An antibody Fv against a predicted hydrocarbon binding protein from Bacillus

The starting design is an antibody Fv that sits across a largely helical face of its target, a predicted hydrocarbon binding protein from Bacillus. Structures and outcomes here are computed rather than measured, so every effect on binding is a prediction.

Target sequence: MEQIQFLEKIAEQNVPASSIMLMREWVIPELLRNHSDSVLYWSGKKLARSFPCQTIDDIALFFDRVGFGTLTILSEKSEKLEFQLSGEIVSLRFDLNSEPSYFLEAGFLAEQIQTQKQVICESVFQTKKRGKIVIFTVQWDQKDSI

Starting design: VH: EVQLVQSGPELKKPGASVKVSCKASGYDFIDYAMNWVRQAPGQGLEWMGWINILLLHITYADDFKGRFVFSLDTSVSTAYLQISSLKAEDTAVYYCERFGPHSNWGQGTLVTVSS VL: DIQVTQSPSSLSASVGDRVTITCITSTDVFTFLNWYQQKPGKVPKLLISGASSLQPGVPSRFSGSGSGTDFTLTISSLQPEDVATYYCLQYLKKPLTFGQGTKVEIK

Backbone model:
Amino acid sequence: MEQIQFLEKIAEQNVPASSIMLMREWVIPELLRNHSDSVLYWSGKKLARSFPCQTIDDIALFFDRVGFGTLTILSEKSEKLEFQLSGEIVSLRFDLNSEPSYFLEAGFLAEQIQTQKQVICESVFQTKKRGKIVIFTVQWDQKDSI
Amino acid sequence: EVQLVQSGPELKKPGASVKVSCKASGYDFIDYAMNWVRQAPGQGLEWMGWINILLLHITYADDFKGRFVFSLDTSVSTAYLQISSLKAEDTAVYYCERFGPHSNWGQGTLVTVSS
Amino acid sequence: DIQVTQSPSSLSASVGDRVTITCITSTDVFTFLNWYQQKPGKVPKLLISGASSLQPGVPSRFSGSGSGTDFTLTISSLQPEDVATYYCLQYLKKPLTFGQGTKVEIK
């Protein structure tokens, strides 16, 4: 219920992209320093627990609503899923930062897929600066059921 | 124990409206999407649409855009299906389903439309 | 919209027979496909999620396989209580789409 009220209150609000960029590229990295990667990954998992998504399409809708970018599924192979993240906000992050962090999004995806598939999942990302996209790989072992 | 309890059967005339309720208990109502599924007599299952409650996003299947309206009252963990301008072909059992890996179905609500 | 076609539409088999039901989707849905069972006069019940994950309490004679566009539900040894209509559902993209159903009967 609190999450619904939160999303309703901020729905259709617009802010300058600089607001998001300052938080993601300057403020948060400065606060977290050497712990940024692990704290962001864990925070992404916690965020997913607060905003559970029942389908891949719902995950993509969430990404669009919160300004993470446009998420599409690329492939599923033996015990892994690949996703592409793209869009204007993603392009902007590459313009402003040679190595933008996507650990928050990776943790979010890992936890969402874990819940949907009922197996322990972890995720990594690879940035493709030339194409201004991010590739997420979510991987699990079917024996690690939850 | 997770339960979805639907309102009782309805007998209506063409042109009337009906509102089916689906009260959820035993889980956090906003964490799961609520499906609506129709089954006409002797027919298969037909996805009508759903509400992603957390994101407050409604999707209707094409055949159900217009006269079919989904709504919620989160204060009592209840989903609603309203059908306006009822037609004879709307005669069916209407199910709510908590969608996800731990799927639960309501008992169904028979809506009968006859003159 | 992703179209889902089940085959056969009905079948009749003897107790103990191996039964196979096929579901084909018009586009790749990866493993985002569920199987439901609806016994006569009962509400539907999820049997298998994610193409192959057996739900708690479902007998081990049920199994699901496949990915992409071709999916199979198998009953390794048909029992009298398995008389039902079986449905697949793709849930990769909205609108979600059910197959038309497969009615299973005992000879």

Numbering runs sequentially along each chain. Binder residues are labelled heavy or light, and unlabelled residues belong to the target.

Heavy D31, in CDR-H1, rests against the target loop at P52 and forms a backbone hydrogen bond to Q54. CDR-H2 presents a row of leucines: heavy L54 meets Q3, F51 and P52, heavy L55 meets L61, and heavy L56 meets E8. Nearby, heavy W50 lies against T55 and heavy N52 hydrogen bonds to D58. In CDR-L1, light F30 covers the target strand from I73 to E76, and light T31 hydrogen bonds to E76 and K117. Light F32 and light L92 share I56, while light K94 forms salt bridges with D57 and D58. Each round alters the best design so far, called the reference, and is judged against it.

Round 1 makes the swap light Y91H, which ranks lower than the starting design. This CDR-L3 tyrosine only grazes T55, yet with histidine the Fv cannot be placed confidently on the target. So slight a contact does not explain the loss; the larger ring may help to support the loop. Tyrosine stays.

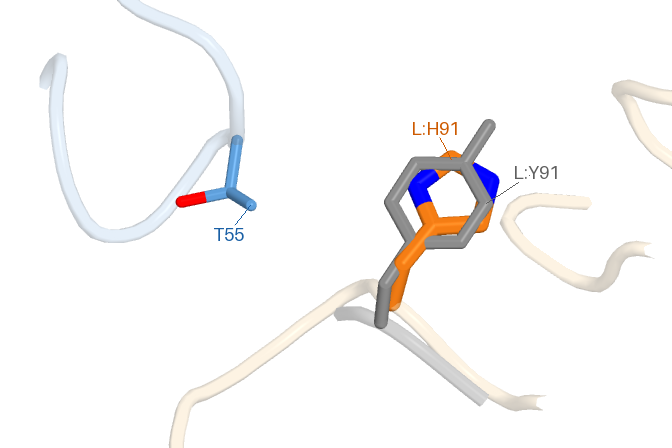
Light Y91H beside target T55, with the old side chain in gray, the new one in orange and the target in blue. Dashes in these pictures mark polar contacts in a single prediction; the text follows the consensus of the predictions, so the two can differ.

Round 2 tries light L92F, and the variant is predicted to bind far worse. The leucine lies against I56, pairing two aliphatic side chains, whereas the phenylalanine variant has no reliable modelled arrangement. Both residues are hydrophobic, which suggests that size and shape matter here and that a rigid ring fits poorly. The swap is dropped.

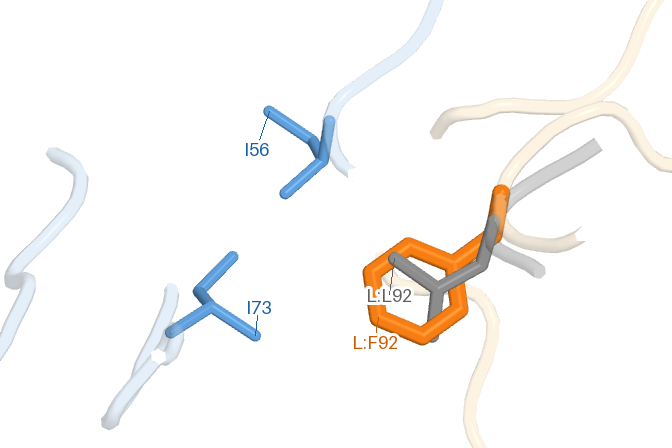
Light L92F with target I56 and I73.

In round 3, light T31S/F32Y outperforms the reference in silico. Serine keeps the threonine's hydrogen bonds to E76 and K117, including the backbone bond to E76, but gives up its packing against E76. Tyrosine holds the ring contact with I56 and adds a hydrogen bond to Q116. Elsewhere, heavy N52 settles against D58 and heavy T74 against M1. A hydroxyl that reaches a polar neighbour without sacrificing packing is a plausible benefit, although neither swap can be credited alone. Both are carried forward.

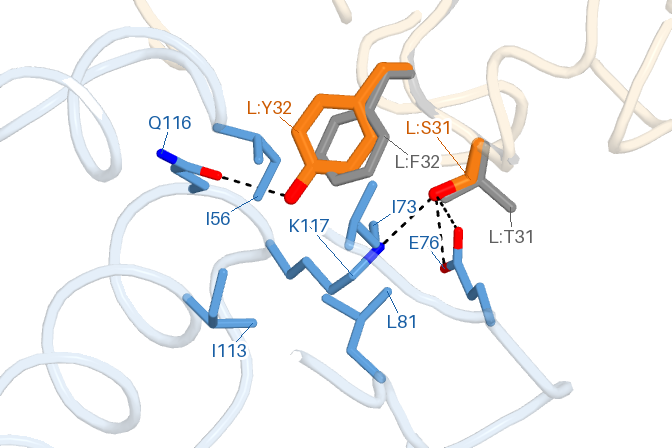
Light T31S/F32Y among target I56, I73, E76, L81, I113, Q116 and K117.

Light S31W, in round 4, is predicted to be harmless but brings no gain. The serine's hydrogen bonds give way to tryptophan packing against E76, L81, Q116 and K117, and heavy T74 leaves M1. The added surface contact may roughly repay the lost polar bonds, so this site seems to accept two quite different chemistries. The reference keeps serine.

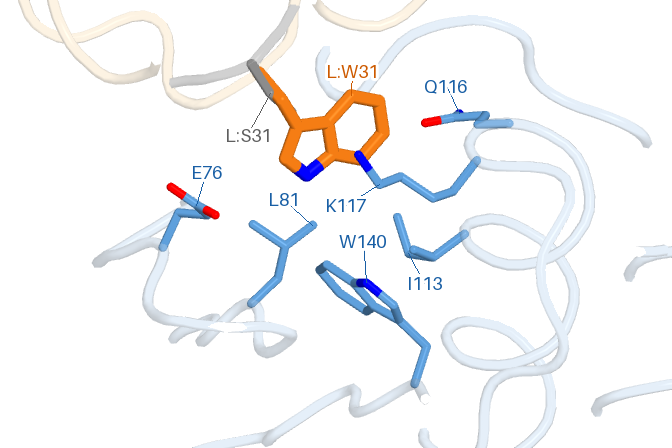
Light S31W with target E76, L81, I113, Q116, K117 and W140.

Round 5 introduces heavy F99I in CDR-H3, and the design ranks far lower. The phenylalanine makes only glancing contact with Q54 and T55, but no dependable complex emerges with isoleucine. Direct contacts do not account for a loss this large. The ring may instead brace the surrounding loops, and it is retained.

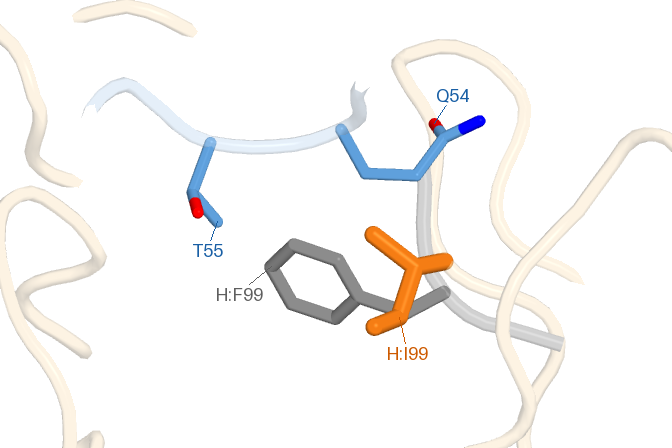
Heavy F99I near target Q54 and T55.

The swap in round 6, heavy A33S, is expected to help. Alanine already forms a backbone hydrogen bond to Q54; serine preserves it and adds a side-chain bond to the same residue, while the contact between heavy T74 and M1 disappears. The likely advantage is a hydroxyl placed beside a polar loop with very little extra bulk. This design becomes the reference.

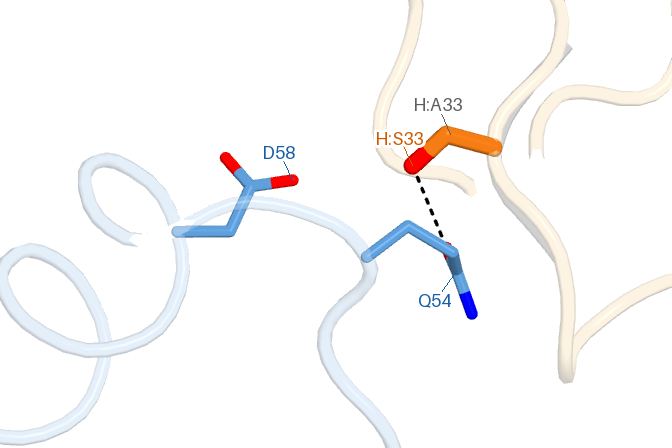
Heavy A33S with target Q54 and D58.

Round 7 combines heavy L55S/G100A, which underperforms by a wide margin in silico. In the reference, heavy L55 nestles against L61 and F62 and makes a backbone hydrogen bond to R65, while heavy G100 scarcely reaches Q54. The variant's placement is too uncertain to yield contacts. Serine would cover the hydrophobic patch poorly, and alanine could restrict a backbone that needs glycine, but the two effects cannot be separated. Neither swap is kept.

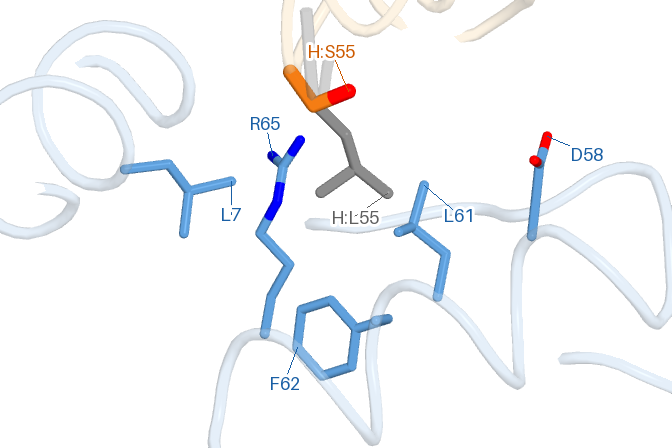
Heavy L55S, laid onto the earlier design's pose, with target L7, D58, L61, F62 and R65.

With heavy L54F/F99I, round 8 gives a design predicted to bind much worse. Heavy L54 had been lying against Q3 and F51, with heavy F99 brushing Q54 and T55, and the variant has no trustworthy pose. Since heavy F99I alone caused a large drop in round 5, it could explain this one too, leaving the effect of heavy L54F unknown. The reference stands.

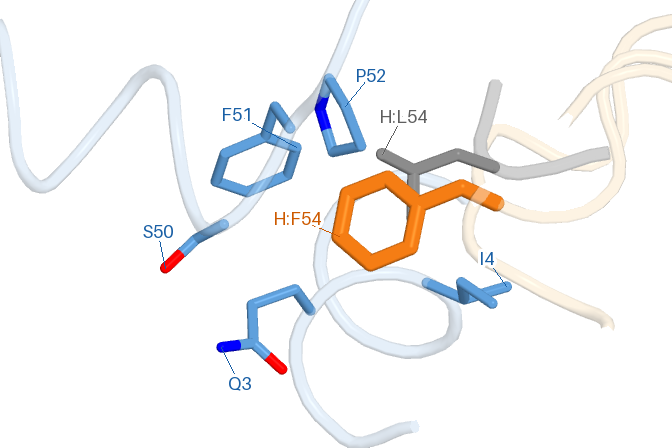
Heavy L54F with target Q3, I4, S50, F51 and P52.

Round 9 tests light K93W, which ranks about level with the reference. The lysine skims D57 and the tryptophan skims I73, so neither engages the target closely. Farther away, heavy Y32 gains packing on Q54, heavy F99 on T55, and light K94 gains a salt bridge with D57, while heavy S33 loses its bonds to Q54 and light Y32 its bond to Q116. These shifts may cancel, and the swap is not adopted.

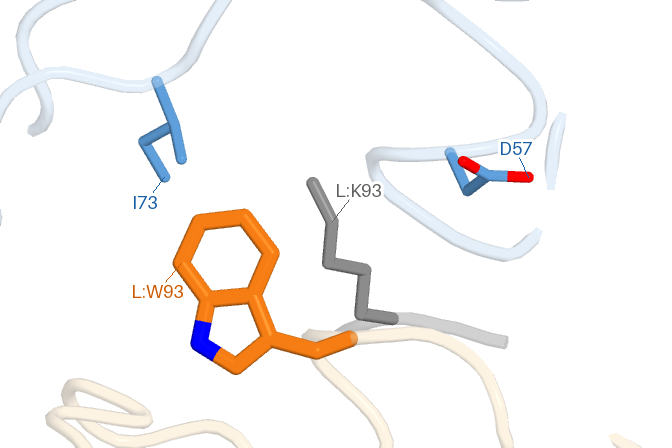
Light K93W with target D57 and I73.

In round 10, light L96Y is predicted to bind far better. The leucine has no consistent contact with the target, whereas tyrosine lies against T55 and hydrogen bonds to both T55 and D57. Its longer, hydroxyl-tipped side chain appears to span a gap and find polar partners that leucine cannot use. The heavy chain also engages this region more fully: heavy Y32 meets Q54, heavy F99 meets T55, and heavy S33 bonds to D58. Light Y32 loses its bond to Q116, which therefore seems dispensable. The swap enters the reference.

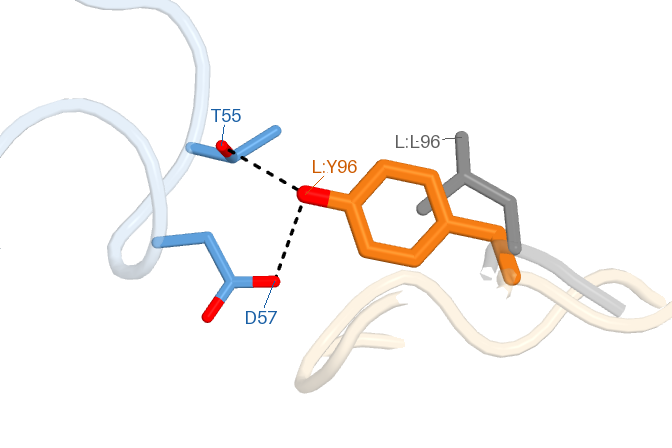
Light L96Y with target T55 and D57.

Heavy Y32H, in round 11, leaves the ranking essentially unchanged. Tyrosine rests on Q54, while the smaller histidine hardly reaches it, and heavy I30 picks up a contact with Q3. Either this packing on Q54 contributes little or the new contact offsets its loss. Tyrosine remains.

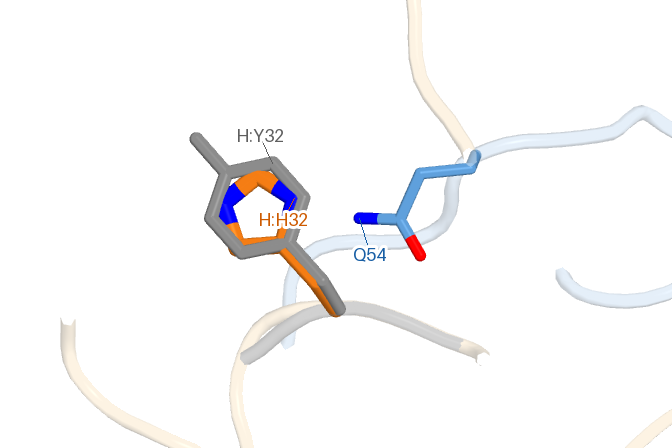
Heavy Y32H beside target Q54.

Round 12 makes light F30I, a swap expected to hurt. Phenylalanine spreads over I73, L74, S75 and E76, but isoleucine reaches only I73 and E76. The adjacent light S31 also loses its backbone bond to E76, although heavy I30 gains contact with Q3. A broad, flat ring probably covers this strand better than a short, branched chain and may help to position its neighbour. The swap is discarded.

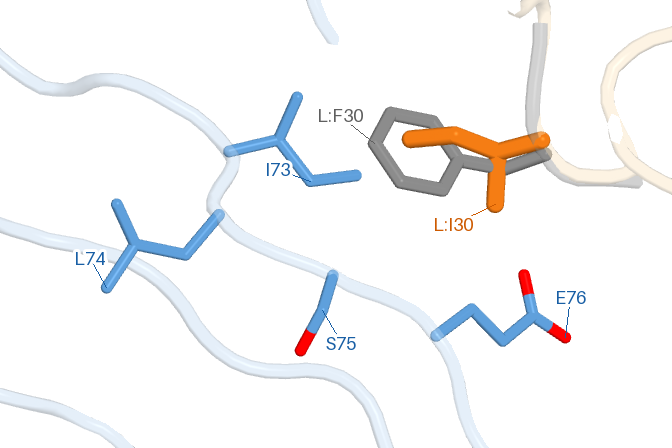
Light F30I with target I73, L74, S75 and E76.

Round 13 pairs light F30Y/K93R, and predicted binding is about the same. Tyrosine keeps the contacts with I73, S75 and E76, though not L74, and arginine touches D57 as lightly as lysine does. Both swaps conserve the character of the side chain, and the result is consistent with a preference for an aromatic ring over the strand. Neither is carried forward.

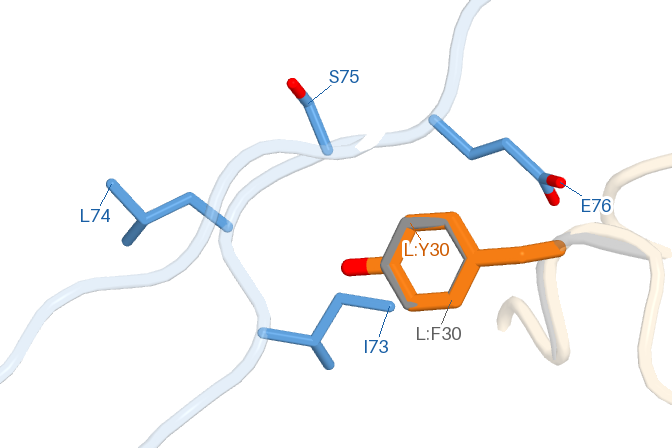
Light F30Y with target I73, L74, S75 and E76.

Heavy L56K, the swap in round 14, is predicted to be very harmful. Lysine retains the leucine's contacts with I4 and E8 and even adds a salt bridge to E8. Its neighbours change too: heavy N52 gains packing on L61, heavy L54 on L7 and heavy L55 on R65. However, heavy W50 loses both its packing on T55 and its hydrogen bond to D58, and heavy S33 loses its backbone bond to Q54. One reading is that accommodating the lysine draws the heavy chain away from more valuable contacts, so a new salt bridge has to be judged with the rest of the interface. Leucine stays.

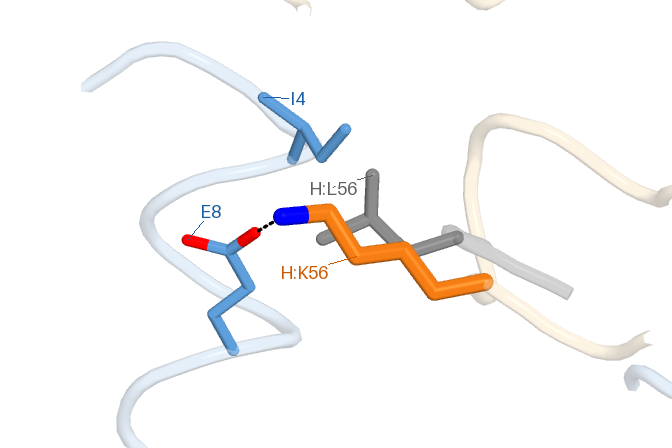
Heavy L56K with target I4 and E8.

In round 15, heavy S33Q underperforms in silico. Serine makes a backbone hydrogen bond to Q54 and a further bond to D58. Glutamine instead bonds to the backbone of P52 and merely lies against D58, and light Y96 loses its bond to D57. Serine thus ranks above both alanine and glutamine, suggesting that the site favors a polar group with a short reach. The reference is unchanged.

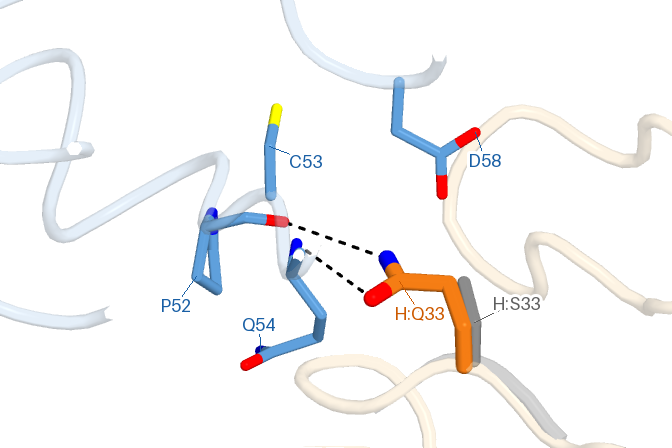
Heavy S33Q with target P52, C53, Q54 and D58.

Round 16 applies light Y96I, which ranks far lower. Like the original leucine, isoleucine finds no lasting target contact. The hydrogen bonds to T55 and D57 and the packing on T55 vanish, and light K94 no longer rests against D57. With both aliphatic residues well behind tyrosine, hydrophobicity alone seems insufficient, although the contributions of ring and hydroxyl are not separated. Tyrosine is kept.

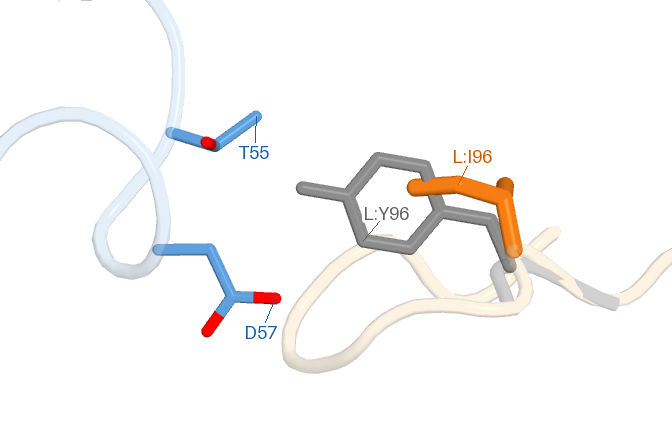
Light Y96I with target T55 and D57.

The best design overall is the reference established in round 10. It carries heavy A33S and light T31S/F32Y/L96Y, is predicted to bind far better than the start, and has a confidently modelled interface.

Final design: VH: EVQLVQSGPELKKPGASVKVSCKASGYDFIDYSMNWVRQAPGQGLEWMGWINILLLHITYADDFKGRFVFSLDTSVSTAYLQISSLKAEDTAVYYCERFGPHSNWGQGTLVTVSS VL: DIQVTQSPSSLSASVGDRVTITCITSTDVFSYLNWYQQKPGKVPKLLISGASSLQPGVPSRFSGSGSGTDFTLTISSLQPEDVATYYCLQYLKKPYTFGQGTKVEIK

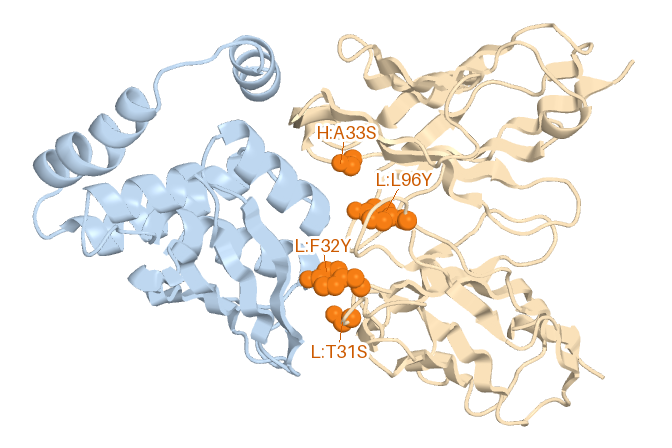
The final complex, with the target in pale blue, the binder in pale orange and the side chains that differ from the start as orange spheres.

The predictions favor a binder that surrounds the target stretch from Q54 to D58 with hydrogen bonding groups of suitable reach. The clearest preferences are tyrosine at light 96, reaching T55 and D57, and a small serine at heavy 33, beside Q54 and D58. Heavy W50, heavy N52 and light K94 complete this network in the model, though none was varied. Around it, the predictions favor an aromatic ring at light 30 over the strand from I73 to E76, and leucine at heavy 56 against I4 and E8. Serine and tyrosine at light 31 and 32 are supported as a pair, while the case for leucine at heavy 54 and 55 rests on their hydrophobic contacts and on combined swaps. Light 31, light 93 and heavy 32 tolerate the alternatives tried.

The changes to avoid, as predicted, are aliphatic residues at light 96, isoleucine at light 30, a long polar side chain at heavy 33 and lysine at heavy 56, despite its salt bridge. The predictions also favor preserving heavy F99, light Y91 and light L92, whose replacements rank lower even though these residues make little direct contact with the target.